# Mutating a minibinder against SpoVG

The target was the septation regulator SpoVG from Oscillospiraceae.

Target sequence: MNITSIKIKKFATEGKMRAIASITIDDCFAIHDVKVIENNGKVFVAMPNKRLKDGTFKDVAHPINIETRKLIEDAVIEAYNNAEAEE

Starting binder: GGGEEEEEEEQRVAMIVAAMDLAESFIENGGSAEAFLKKLKRKSRSMASKMGVSNPKAFFADFKRAAIDVLYFLLRSPDDPIIQELMQ

All structures and binding effects below were computed, and none was measured.

## Variant 1: Phe73 to Ser

Serine in place of the binder's Phe73 was predicted to be favorable and became the incumbent. In helix 3, the phenyl ring had rested against the target's Val43, Phe44, Glu73 and Ile77. Serine kept the Phe44 contact and hydrogen-bonded to Glu73, so a small polar group may have suited this partly charged spot better. The binder's Ser54 and Asn55 also reached target Asp54.

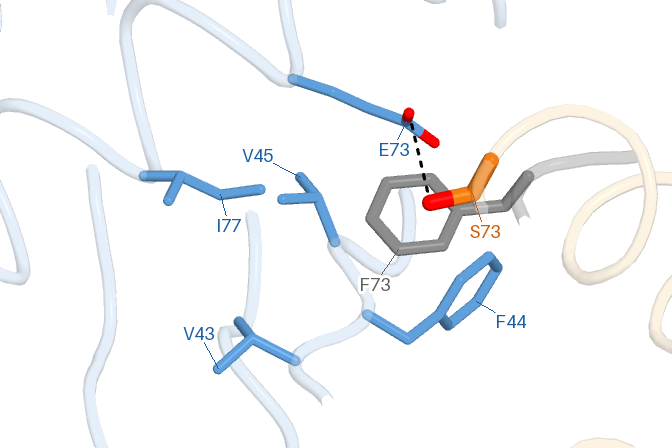
Serine in place of Phe73 near target Phe44 and Glu73, with the old side chain gray, the new one orange and target residues blue. Each close-up shows one of several predicted models, with close polar atoms joined by dashes; a bond that most other predictions lack is treated as absent in the text.

## Variant 2: Glu8 to Asp, Arg12 to His

Aspartate in place of Glu8, with histidine in place of Arg12, left a stronger predicted binder, the new incumbent. Both sat in helix 1. The shorter acid added a salt bridge to its contact with target Arg51. Histidine gave up arginine's bonds to the target's Asp59 and Met47 backbone, but hydrogen-bonded to Asn49 and stayed against Phe57. Either mutation could have supplied the gain.

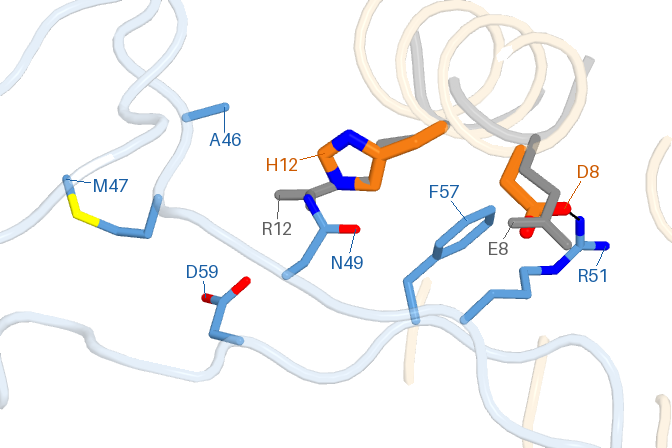
Aspartate in place of Glu8 and histidine in place of Arg12, with target Asn49, Arg51 and Phe57.

## Variant 3: Ser49 to Arg, Arg65 to Lys

Arginine in place of Ser49 and lysine in place of Arg65, when placed in the incumbent, seemed inconsequential for predicted binding. Position 49, in helix 2, had no lasting target contact either way. In helix 3, Lys65 gained a salt bridge to target Asp59 but sat near target Arg69, so attraction and repulsion may have cancelled.

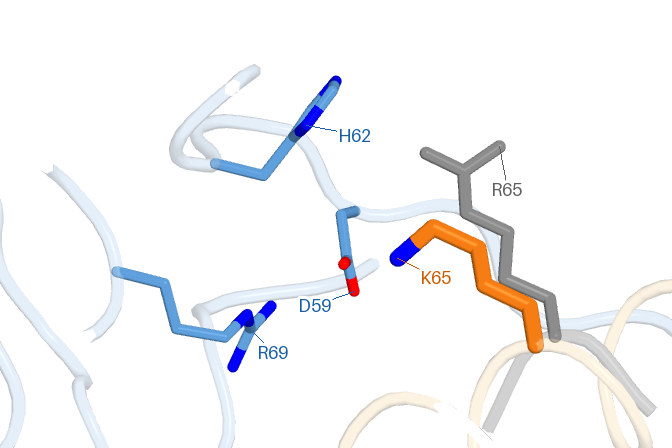
Lysine in place of Arg65, with target Asp59 and Arg69.

## Variant 4: Ser54 to Lys, Asp62 to Asn, Tyr72 to Trp

Lysine in place of Ser54, asparagine in place of Asp62 and tryptophan in place of Tyr72 had essentially no computed effect. The loop lysine lost serine's backbone hydrogen bond to target Asp54. In helix 3, Asn62 kept the bond to the target's Phe57 backbone and added contact with Thr56, while tryptophan leaned on target Ile66 as tyrosine had.

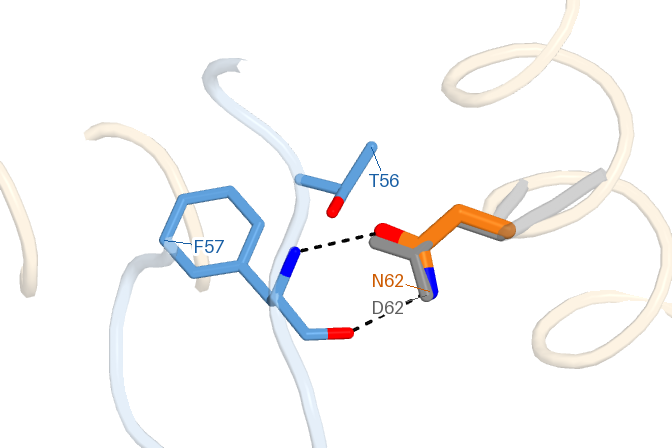
Asparagine in place of Asp62, with target Thr56 and Phe57.

## Variant 5: Leu74 to Arg, Asp80 to Ser

Arginine in place of Leu74, with serine in place of Asp80, left an equally good binder in the prediction. Arginine preserved leucine's contact from helix 3 to target Lys42, though it brought two positive charges together. Loop position 80 had no steady partner before or after.

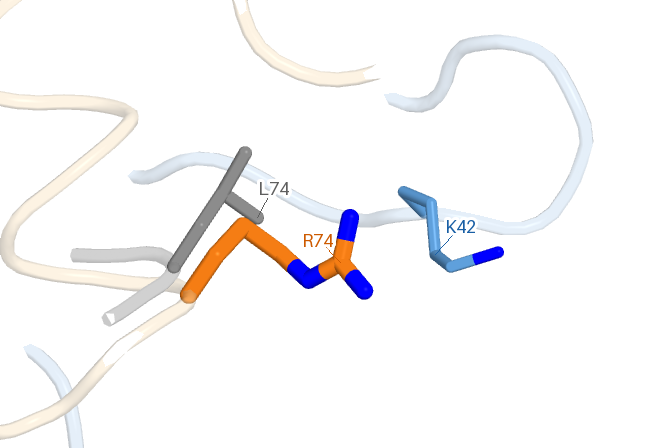
Arginine in place of Leu74, with target Lys42.

## Variant 6: Met15 to Gln, Leu74 to Arg

Glutamine in place of Met15 and arginine in place of Leu74, added to the incumbent, appeared unfavorable to predicted binding. Methionine in helix 1 had lain against target Phe57, which glutamine only grazed. Arg74 behaved as in variant 5, so suspicion fell on the lost nonpolar contact.

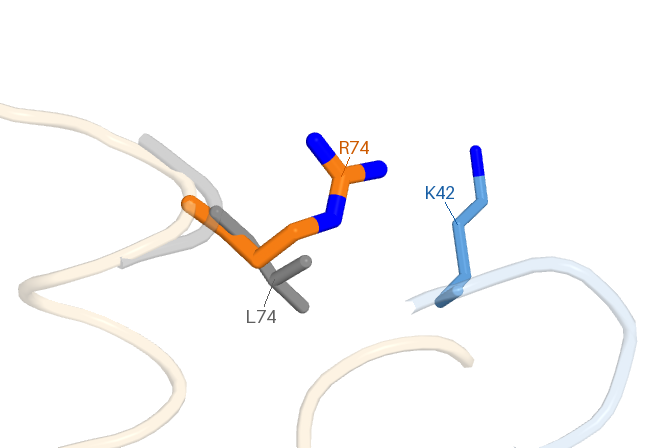
Arginine in place of Leu74 beside target Lys42.

## Variant 7: Leu74 to Arg

Arginine in place of Leu74, on its own, had no real predicted effect and was not kept. It again touched target Lys42 despite their like charges. This pointed to Gln15 as the trouble in variant 6, probably because a polar amide covers an aromatic ring less well than methionine does.

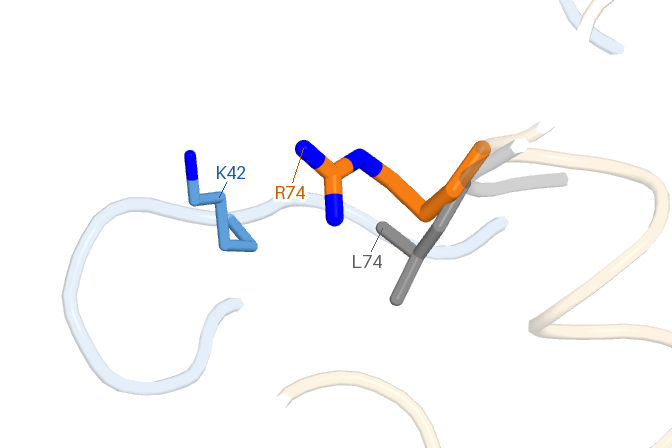
Arginine in place of Leu74, shown with target Lys42.

## Variant 8: Asn55 to Lys, Tyr72 to Met

Lysine in place of Asn55, with methionine in place of Tyr72, left the modelled binder about as good. The loop lysine touched target Asp54, as asparagine had, without forming a salt bridge. Methionine took over the contact with target Ile66, which apparently needed no aromatic partner.

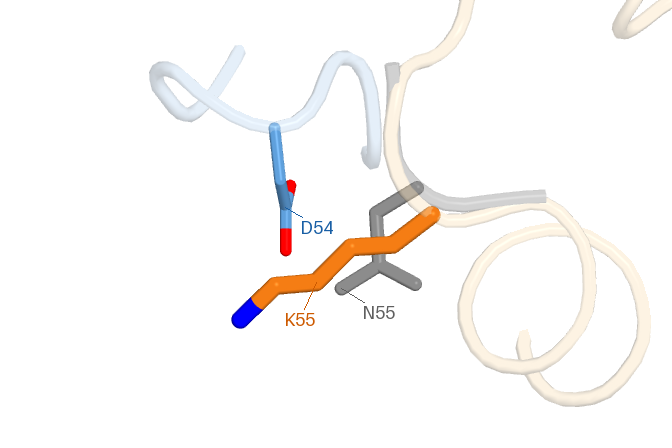
Lysine in place of Asn55, with target Asp54.

## Variant 9: Val17 to Ala, Pro78 to Asp

Alanine in place of Val17 and aspartate in place of Pro78 seemed to matter little for the incumbent's predicted binding. In helix 1, alanine still reached target Lys16, and its backbone hydrogen-bonded to target Asn39. The loop aspartate kept proline's contact with target Ile66.

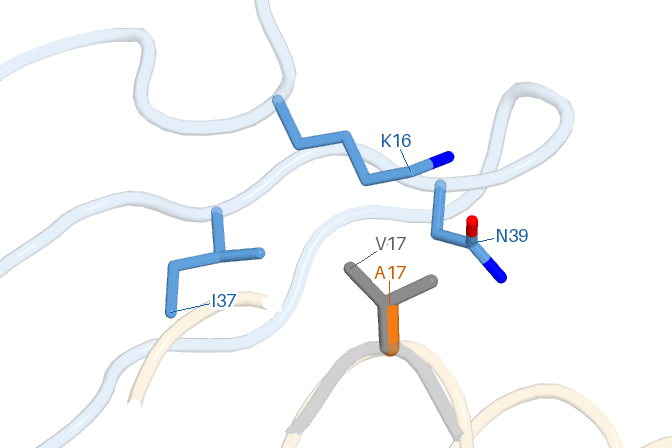
Alanine in place of Val17, with target Lys16 and Asn39.

## Variant 10: Val17 to Phe, Ser54 to Arg, Val70 to Ala

Phenylalanine in place of Val17, arginine in place of Ser54 and alanine in place of Val70 were together strongly unfavorable in the prediction. Phe17 pressed against target Asn39 as well as Lys16. Nearby, binder Asp21 lost its hydrogen bonds to target Asn39 and Asn40, and binder Glu24 left target Lys42. Arg54 added a bond to the target's Lys53 backbone, while Ala70, in helix 3, offered target Phe44 less surface than valine. Crowding at 17 or thinner packing at 70 could explain the drop, but neither was isolated.

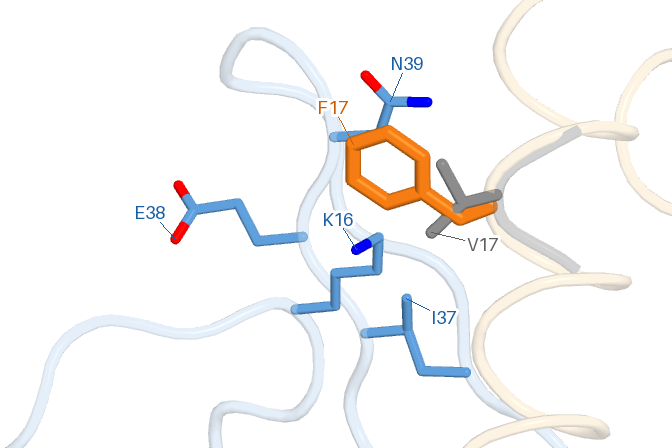
Phenylalanine in place of Val17, with target Lys16 and Asn39.

## Variant 11: Arg76 to Tyr

Tyrosine in place of Arg76 left a binder of similar predicted strength. This loop arginine had formed salt bridges with the target's Glu73 and Asp74 while lying against positively charged Lys70. Tyrosine kept only the Lys70 contact, so relief from repulsion may have offset the lost bridges.

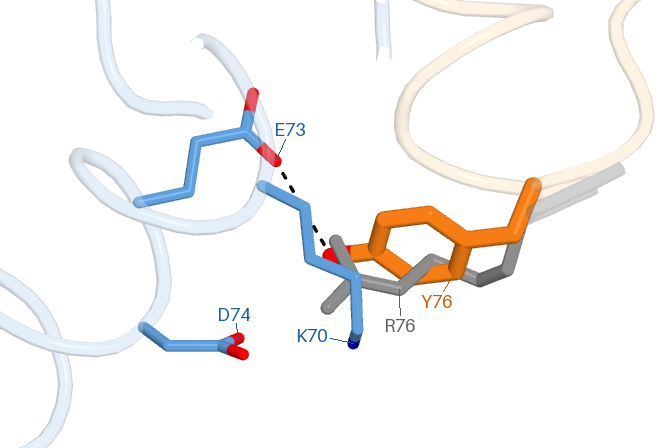
Tyrosine in place of Arg76, with target Lys70, Glu73 and Asp74.

## Variant 12: Gln11 to Glu, His12 to Arg, Asp62 to Asn

Glutamate in place of Gln11, arginine in place of His12 and asparagine in place of Asp62 appeared inconsequential for computed binding. Glu11, in helix 1, turned a hydrogen bond with target Arg51 into a salt bridge. Arg12 regained the target's Met47 backbone and Asp59, and Asn62 added a bond to the target's Gly55 backbone. Extra polar bonds brought no net gain, perhaps because such groups must shed water to pair.

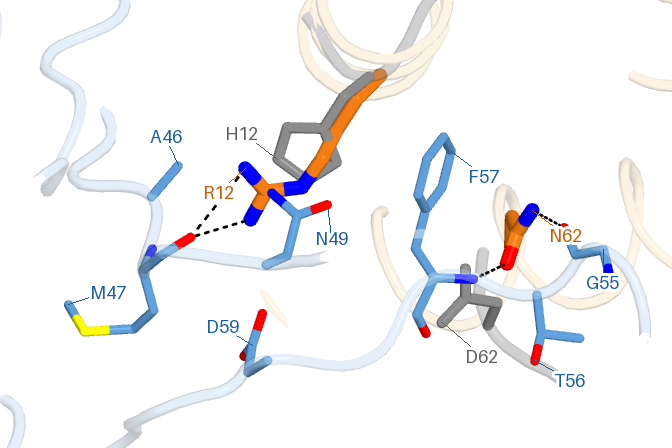
Arginine in place of His12 and asparagine in place of Asp62, with target Met47, Gly55, Phe57 and Asp59.

## Variant 13: Glu9 to Lys, Met15 to Glu

Lysine in place of Glu9, with glutamate in place of Met15, was predicted to be unfavorable. In helix 1, Lys9 lost glutamate's contact with target Met17 and put a positive charge against target Lys35. Glu15 hardly reached target Phe57, echoing Gln15, and binder Asp62 lost its bond to that residue's backbone. Both mutations were plausible culprits.

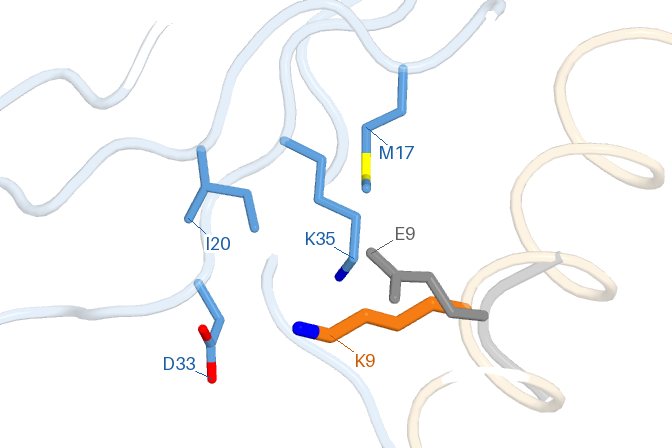
Lysine in place of Glu9, with target Met17 and Lys35.

## Variant 14: Val70 to Ile, Arg76 to Ala

Isoleucine in place of Val70, with alanine in place of Arg76, left predicted strength about level. Isoleucine met target Phe44 as valine had. Alanine dropped both salt bridges and only brushed target Lys70, again suggesting that Arg76 contributed little overall.

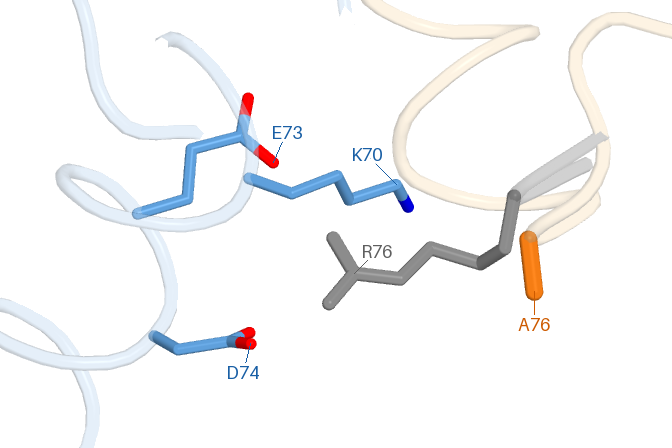
Alanine in place of Arg76, with target Lys70, Glu73 and Asp74.

## Variant 15: Gln11 to Ile, Asp62 to Asn, Arg76 to Gln

Isoleucine in place of Gln11, asparagine in place of Asp62 and glutamine in place of Arg76 seemed neutral for the incumbent's modelled binding. Ile11 traded the hydrogen bond to target Arg51 for packing against Arg51 and Phe57. Asn62 again added target Thr56, and Gln76 gave up arginine's salt bridges.

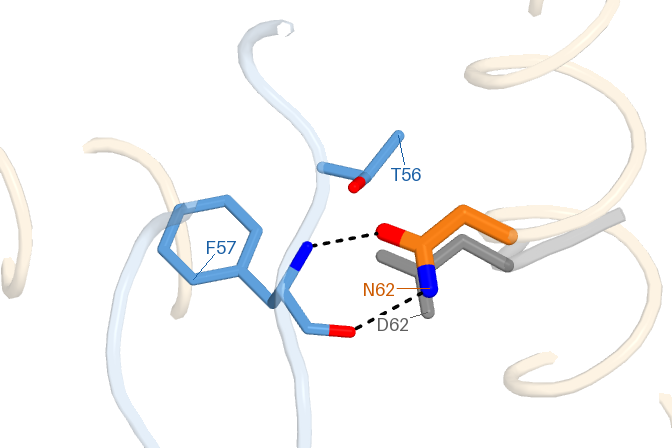
Asparagine in place of Asp62 beside target Thr56 and Phe57.

## Variant 16: Asp62 to Asn, Tyr72 to Arg, Arg76 to Gly

Asparagine in place of Asp62, arginine in place of Tyr72 and glycine in place of Arg76 were predicted to be favorable and became the incumbent. Asn62 touched target Thr56 and Phe57, as it had in neutral variants. Neither Arg72 nor Gly76 held a steady target contact, and binder Ser73 lost its bond to target Glu73. The contacts did not explain the gain, and no single mutation could claim it.

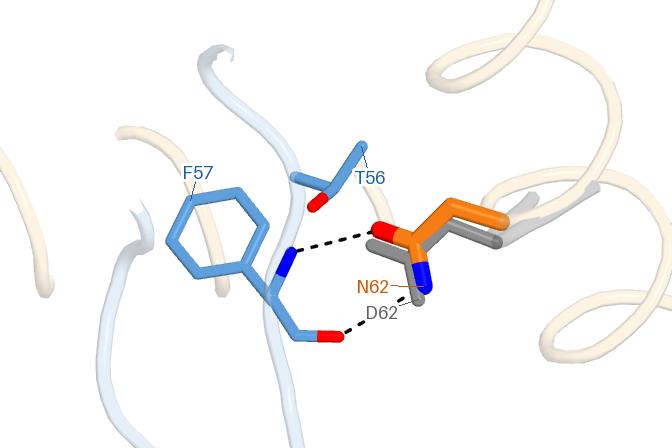
Asparagine in place of Asp62, shown with target Thr56 and Phe57.

## What SpoVG wanted from a binder

Variant 16 was the best overall, with a confidently modelled interface and far better predicted binding than the start. It carried Asp8, His12, Asn62, Arg72, Ser73 and Gly76.

Final binder: GGGEEEEDEEQHVAMIVAAMDLAESFIENGGSAEAFLKKLKRKSRSMASKMGVSNPKAFFANFKRAAIDVLRSLLGSPDDPIIQELMQ

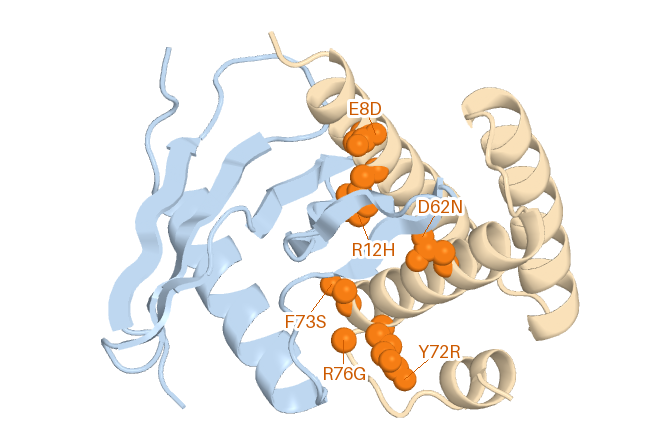
The final complex, with the target pale blue, the binder pale orange and the mutated side chains as orange spheres.

The predictions favored nonpolar cover for two target rings: binder Met15 on Phe57, and binder Ile16, Met20 and Val70 on Phe44, although 16 and 20 were never varied. Around that core, the best design placed Asp8 and Gln11 at target Arg51, Glu9 at Lys35, His12 at Asn49, Asp21 and Glu24 along Asn39 to Lys42, and Asn62 on the Phe57 backbone. Serine was preferred to phenylalanine at binder position 73, while 72, 74 and 76 tolerated varied side chains.

The predictions argued most clearly against glutamine or glutamate at binder position 15. Lysine at 9, a bulky ring at 17 and alanine at 70 were also suspect, though they appeared only alongside other mutations.